# Reading a minibinder's interface with NosL, mutation by mutation

A phenylalanine sits in a loop of the nitrous oxide reductase accessory protein NosL, from Pseudomonadota, at a site that also includes a proline-bearing loop and an arginine-rich helix. NosL is the target here, and the binder is a 92-residue minibinder. Every structure and effect below is predicted, and no binding measurement enters into it.

Target sequence: MDRRTLFKGLLALTVVGQAEAAEPAAGRGAEPGADPAPLDHELEKYPRCVVCNMDRRRFHYARHLTHYADDHVDGTCSLECTAEMMLRERRRGFKAIYGPDYGADGEPKPLVDVAAATYLLGSRLPGTMTRRSKYVFADPVAAQRVRQEQGGELATFDEALAASMAEKAEQLGRRYRNDQERLRRKKDGAAS

Starting binder: QKAVYAEIYKLDNGSKLMIIIVEPYPGVYEVYLHYQDKDGNVVNEVIDLDAKDRKELAKKIKDEIKDEIISKVKENNKELEEIADEVAKEIL

Each candidate mutates the binder and is compared with the parent sequence, the best design up to that point.

## Leucine 17 to phenylalanine, methionine 18 to glutamine

How does this pair rate as a modification to predicted binding?

Result: Beneficial, most likely, and it becomes the parent sequence. Both positions lie on the binder's second strand, where 17 makes no steady contact before or after. Met18 packs against target Phe59 and Pro126. Gln18 keeps the Phe59 contact and hydrogen-bonds to target Tyr61 and the Gly127 backbone. An amide plausibly suits these polar partners, though Phe17 may contribute indirectly.

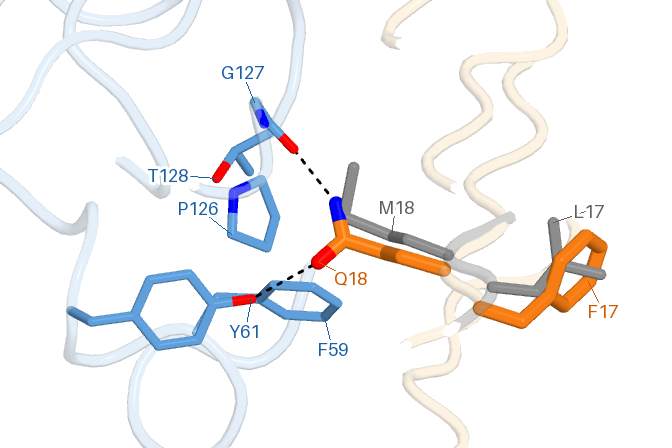
Methionine 18 to glutamine and leucine 17 to phenylalanine, old side chains gray and new ones orange, with target Phe59, Tyr61, Pro126 and Gly127 in blue. In every panel, a dashed line is a polar contact in that particular model; a bond that most other predictions lack is treated as absent in the text.

## Isoleucine 8 to tyrosine, proline 24 to lysine

Do these mutations raise predicted binding?

Result: They don't; they lower it sharply. In the parent sequence, first-strand Ile8 lies against target Arg58, Phe59 and Tyr61, and loop residue Pro24 against target Arg175. The candidate cannot be placed reliably, so its contacts are unknown. Crowding by tyrosine and repulsion between lysine and arginine are both possible.

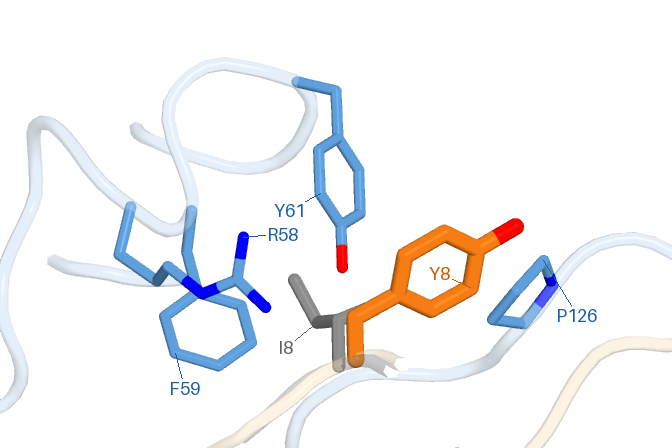
Isoleucine 8 to tyrosine, with target Arg58, Phe59, Tyr61 and Pro126.

## Lysine 2 to proline, valine 22 to serine

Does this pair do anything to binding at all?

Result: Yes, it is predicted to weaken it. Binder Lys2 rests on target Cys52 and Val22 on target Met129, while their replacements only graze those partners. Serine offers a methionine little nonpolar surface, and proline may distort the first strand, so either could be responsible.

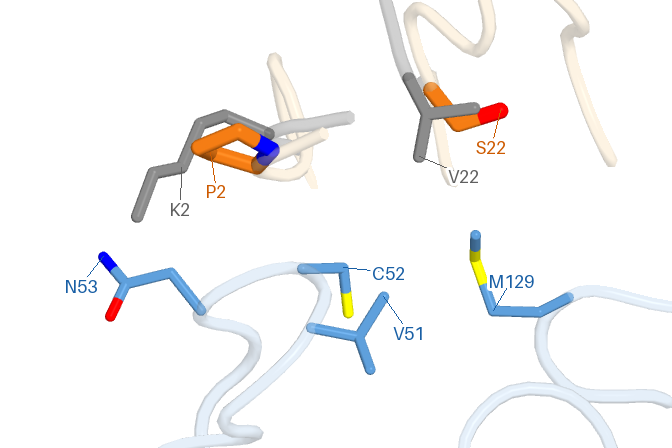
Lysine 2 to proline and valine 22 to serine, with target Val51, Cys52, Asn53 and Met129.

## Lysine 2 to serine

How does serine rate at this position?

Result: Neutral for predicted binding, most likely, so Lys2 stays. Serine merely brushes target Cys52 and Asn53, which suggests that the lysine's packing on Cys52 is worth little.

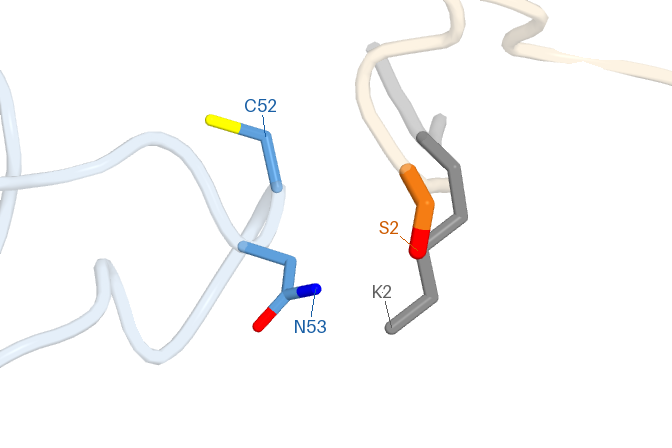
Lysine 2 to serine, with target Cys52 and Asn53.

## Glycine 27 to aspartate, glutamate 30 to leucine

Is this candidate expected to bind more strongly?

Result: It isn't; predicted binding falls. Binder loop position 27 has no lasting target contact in either form. On the third strand, Leu30 packs against target Gln171 but cannot replace Glu30's salt bridge to target Arg175. The lost charge pair is a likely cause, although removing a loop glycine could also matter.

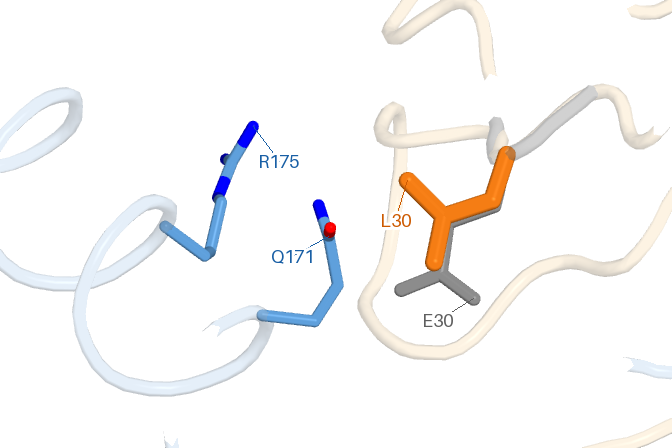
Glutamate 30 to leucine, with target Gln171 and Arg175.

## Tyrosine 25 to aspartate, tyrosine 32 to arginine

Do these two mutations affect binding at all?

Result: Yes, they weaken it greatly in the prediction. Binder Asp25 adds a salt bridge to target Arg175, which the loop tyrosine only packs against. Third-strand Arg32 still touches target Met129 and Thr130, but trades a hydrogen bond to Gln171 for one to the Met129 backbone. A positive charge may fit poorly on this arginine-rich surface, though the two mutations cannot be separated.

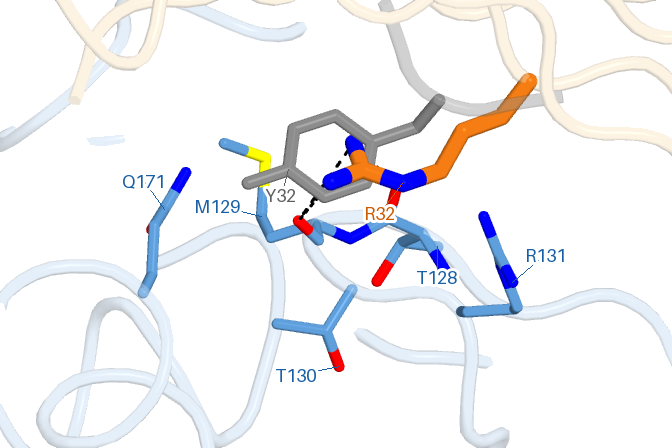
Tyrosine 32 to arginine, with target Met129, Thr130, Arg131 and Gln171.

## Glutamine 1 to methionine, glutamate 30 to arginine

What rating does this combination earn?

Result: Harmful to predicted binding, most likely. At the binder's tip, Met1 settles on target Met129, where Gln1 has only glancing contacts nearby. Arg30 hydrogen-bonds to target Gln171 but loses the Arg175 salt bridge. Reversing that charge plausibly outweighs the new contacts.

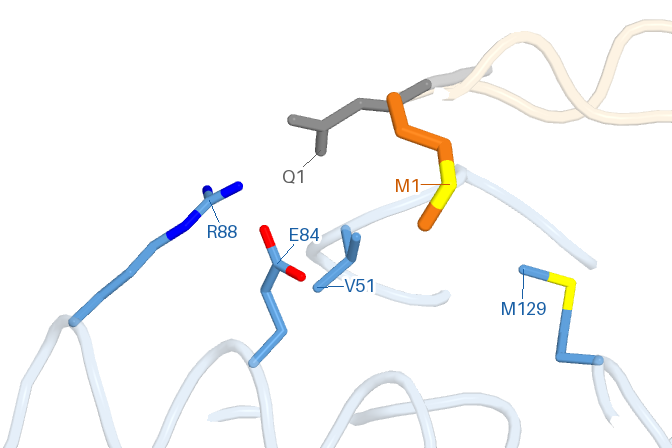
Glutamine 1 to methionine, with target Val51, Glu84, Arg88 and Met129.

## Alanine 3 to serine, glutamate 30 to glutamine

Does this pair raise predicted binding?

Result: It doesn't; it lowers it. Binder Ser3 preserves the alanine's backbone hydrogen bond with target Cys52 and its packing on Met54. Gln30 has glutamate's shape without its charge, and the bridge to target Arg175 disappears. That makes position 30 the likelier culprit.

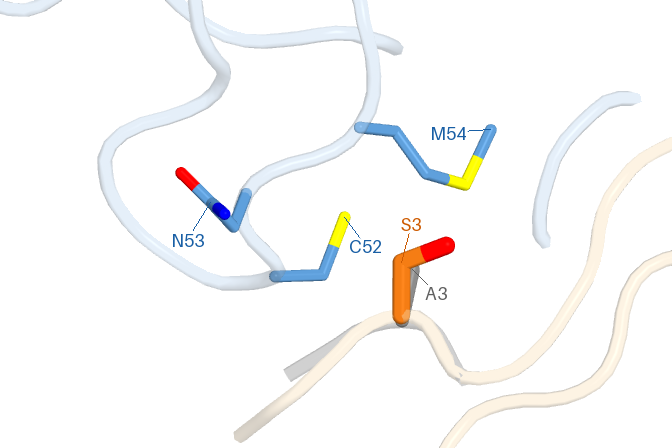
Alanine 3 to serine, with target Cys52, Asn53 and Met54.

## Glutamate 7 to aspartate

Does shortening this side chain do anything to binding?

Result: Yes, it strengthens predicted binding, and Asp7 joins the parent sequence. Both first-strand acids form a salt bridge with target Arg58. Next door, binder Ile8 moves from target Arg58 and Phe59 toward Pro126. A shorter acid may pay less in lost flexibility for the same bridge, but the contacts do not settle this.

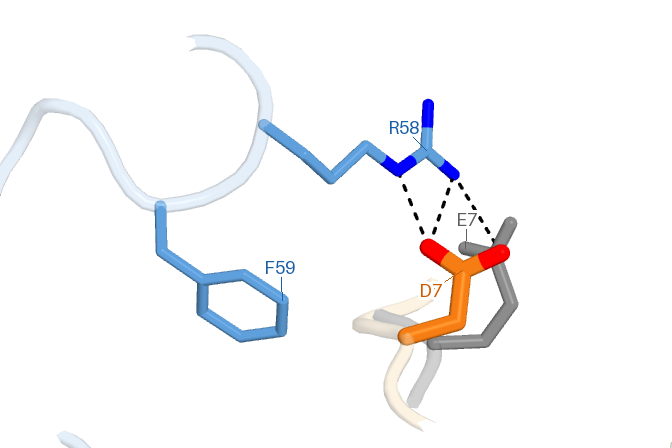
Glutamate 7 to aspartate, with target Arg58 and Phe59.

## Tyrosine 32 to phenylalanine

How does removing this hydroxyl rate?

Result: Neutral for predicted binding, most likely, and the parent sequence is unchanged. The binder's ring still lies on target Met129 and Thr130, and now touches Gln171 without hydrogen-bonding to it. The hydroxyl appears dispensable.

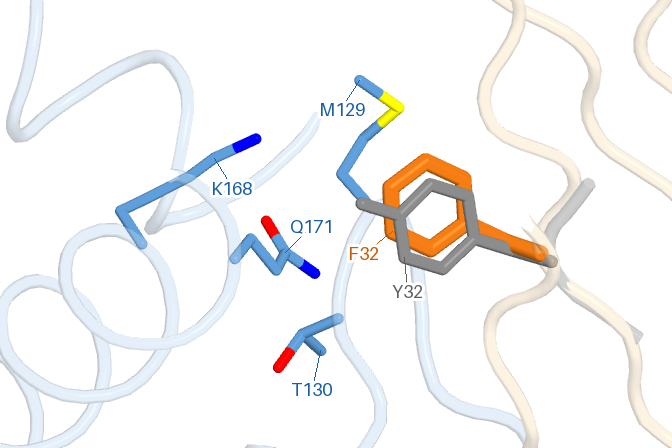
Tyrosine 32 to phenylalanine, with target Met129, Thr130, Lys168 and Gln171.

## Glutamine 18 to tyrosine

Does an aromatic ring here raise predicted binding?

Result: It doesn't; it lowers it. Binder Tyr18 packs against target Tyr61 and Pro126, giving up the hydrogen bond to the Gly127 backbone. The whole binder shifts, loosening Ala3 from target Met54 and bringing its Asp50 near the like-charged target Asp179. The ring is probably too bulky to sit between these loops.

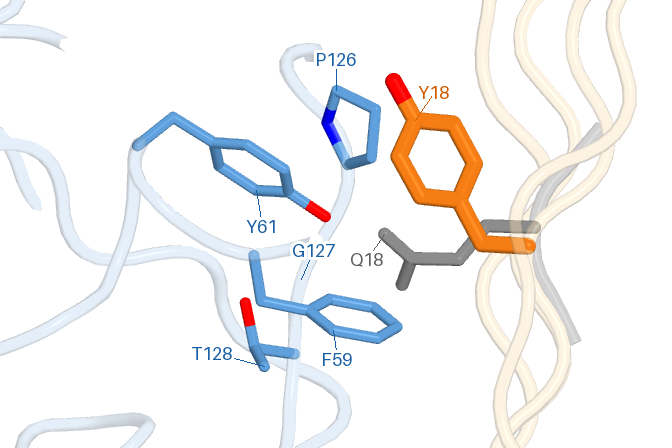
Glutamine 18 to tyrosine, with target Phe59, Tyr61, Pro126 and Gly127.

## Glutamate 30 to tyrosine

Does this mutation make any difference to binding?

Result: Yes, it weakens predicted binding. Binder Glu30 hydrogen-bonds to target Gln171 and pairs with Arg175, whereas tyrosine hardly reaches either. Binder Asp48 also loses its bridge to target Arg174. This candidate isolates position 30 and supports the inference that it needs an acid.

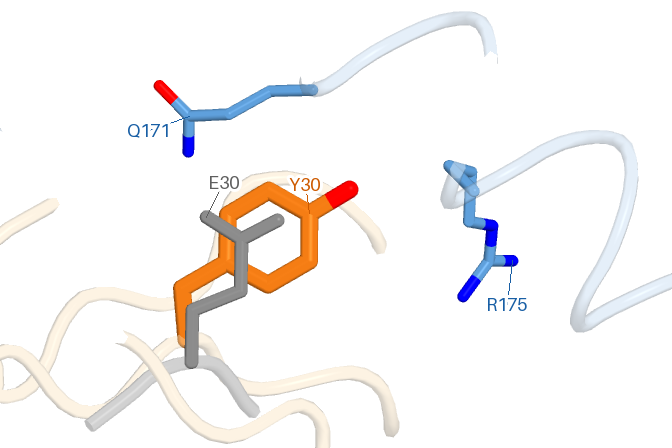
Glutamate 30 to tyrosine, with target Gln171 and Arg175.

## Tyrosine 32 to phenylalanine, asparagine 44 to valine

How does this pair rate?

Result: Very harmful to predicted binding, most likely. Binder Phe32 keeps its packing on target Met129 and Thr130. On the fourth strand, Val44 still touches target Arg131 but loses the asparagine's hydrogen bond to the Leu125 backbone. Since Phe32 alone is neutral, valine is the probable cause, perhaps because it offers the loop's backbone no polar side-chain partner.

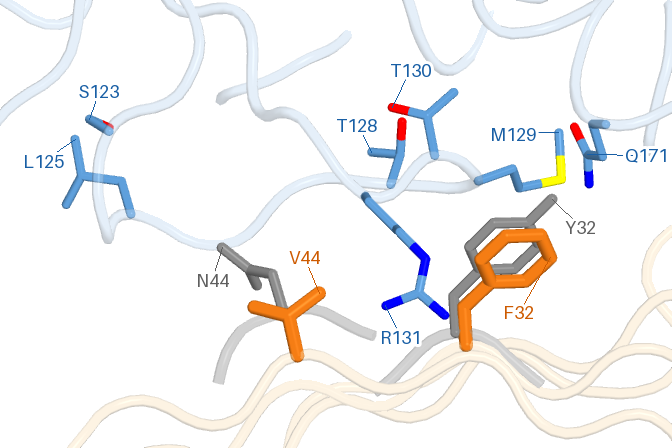
Tyrosine 32 to phenylalanine and asparagine 44 to valine, with target Leu125, Met129, Thr130 and Arg131.

## Glutamine 18 to asparagine, tyrosine 32 to phenylalanine

Do these mutations raise predicted binding?

Result: They do, and both enter the parent sequence. Binder Asn18 gives up the bond to target Gly127, hydrogen-bonding to Tyr61 and packing on Pro126 instead. Binder His34 gains contacts with target Leu125 and the Arg124 backbone, while Asn44 lets go of Leu125. Phe32 keeps its packing and is neutral alone, so the shorter amide probably supplies the gain by fitting more snugly.

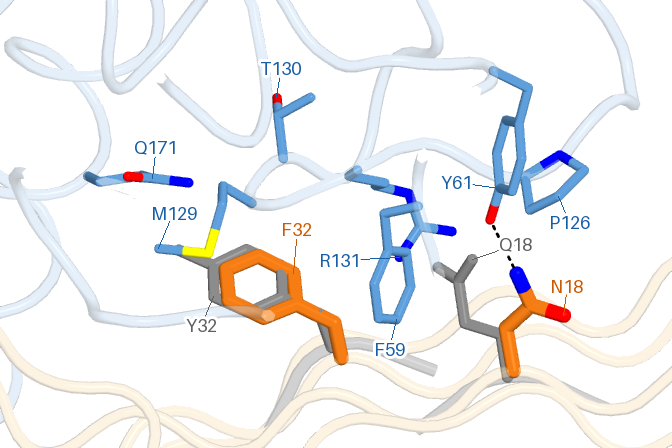
Glutamine 18 to asparagine and tyrosine 32 to phenylalanine, with target Tyr61, Pro126, Met129 and Thr130.

## Lysine 2 to arginine

Does this exchange do anything to binding at all?

Result: Not really; it is predicted to be neutral, and Lys2 stays. Binder Arg2 only skims target Cys52. As with serine, loosening this contact seems to cost little.

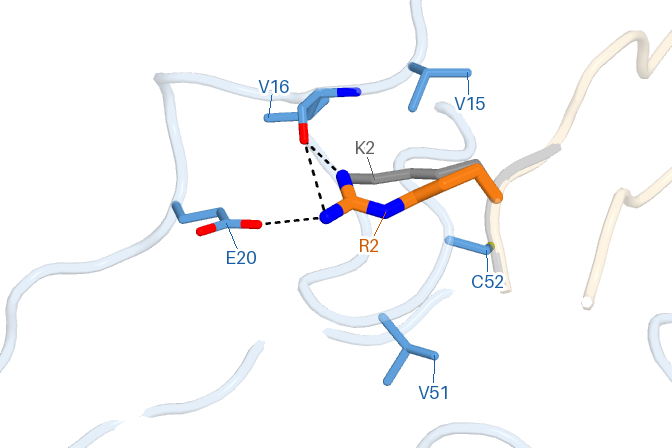
Lysine 2 to arginine, with the old binder overlaid on the new pose, near target Val15, Val16, Glu20, Val51 and Cys52.

## Glutamine 1 to methionine, asparagine 18 to glutamine

How does this candidate rate?

Result: Harmful to predicted binding, most likely. Binder position 1 makes only faint contacts either way. Gln18 bonds to target Tyr61 and Gly127 but leaves Pro126, and the pose shifts, pulling binder Ile8 off target Phe59 and Tyr61. This fits a preference for the shorter amide, though Met1 may share the blame.

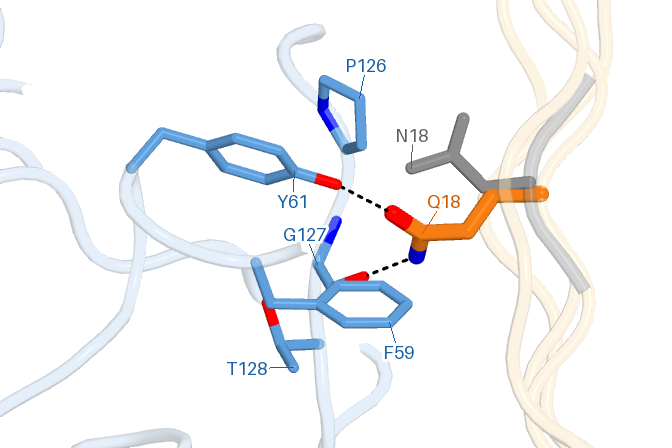
Asparagine 18 to glutamine, with target Phe59, Tyr61, Pro126 and Gly127.

## What NosL wants from a binder

The best design carries Asp7, Phe17, Asn18 and Phe32. Its modelled interface is confident, and it is predicted to bind far better than the start.

Final binder: QKAVYADIYKLDNGSKFNIIIVEPYPGVYEVFLHYQDKDGNVVNEVIDLDAKDRKELAKKIKDEIKDEIISKVKENNKELEEIADEVAKEIL

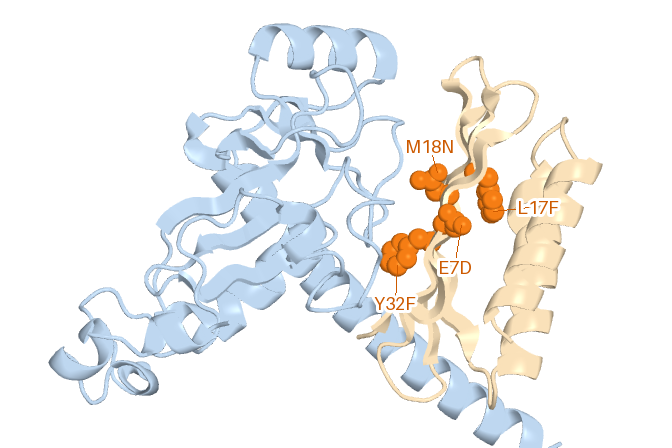
The final complex, with the target pale blue, the binder pale orange and side chains that differ from the start as orange spheres.

The predictions favor acids facing the target's arginines: binder Asp7 with Arg58, and Glu30 with Arg175. Every candidate that replaces Glu30 fares worse. Binder Asp48 and Asp50 pair with target Arg174 and Arg182, though neither is tested.

Nonpolar side chains cover the target's loops. Binder Ala6, Ile8 and Ile20 meet Phe59, while Val22 and Phe32 meet Met129. Phenylalanine and tyrosine serve about equally at 32.

The predictions also favor small amides at two binder positions: Asn18, beside target Tyr61 and Pro126, and Asn44, which finally bonds to the target's Arg131 backbone. Position 2 tolerates serine or arginine. They disfavor a bulky ring at 18, valine at 44 and loss of the acid at 30. The pairs Tyr8 with Lys24 and Asp25 with Arg32 are also best avoided, although the cost cannot be assigned within either pair.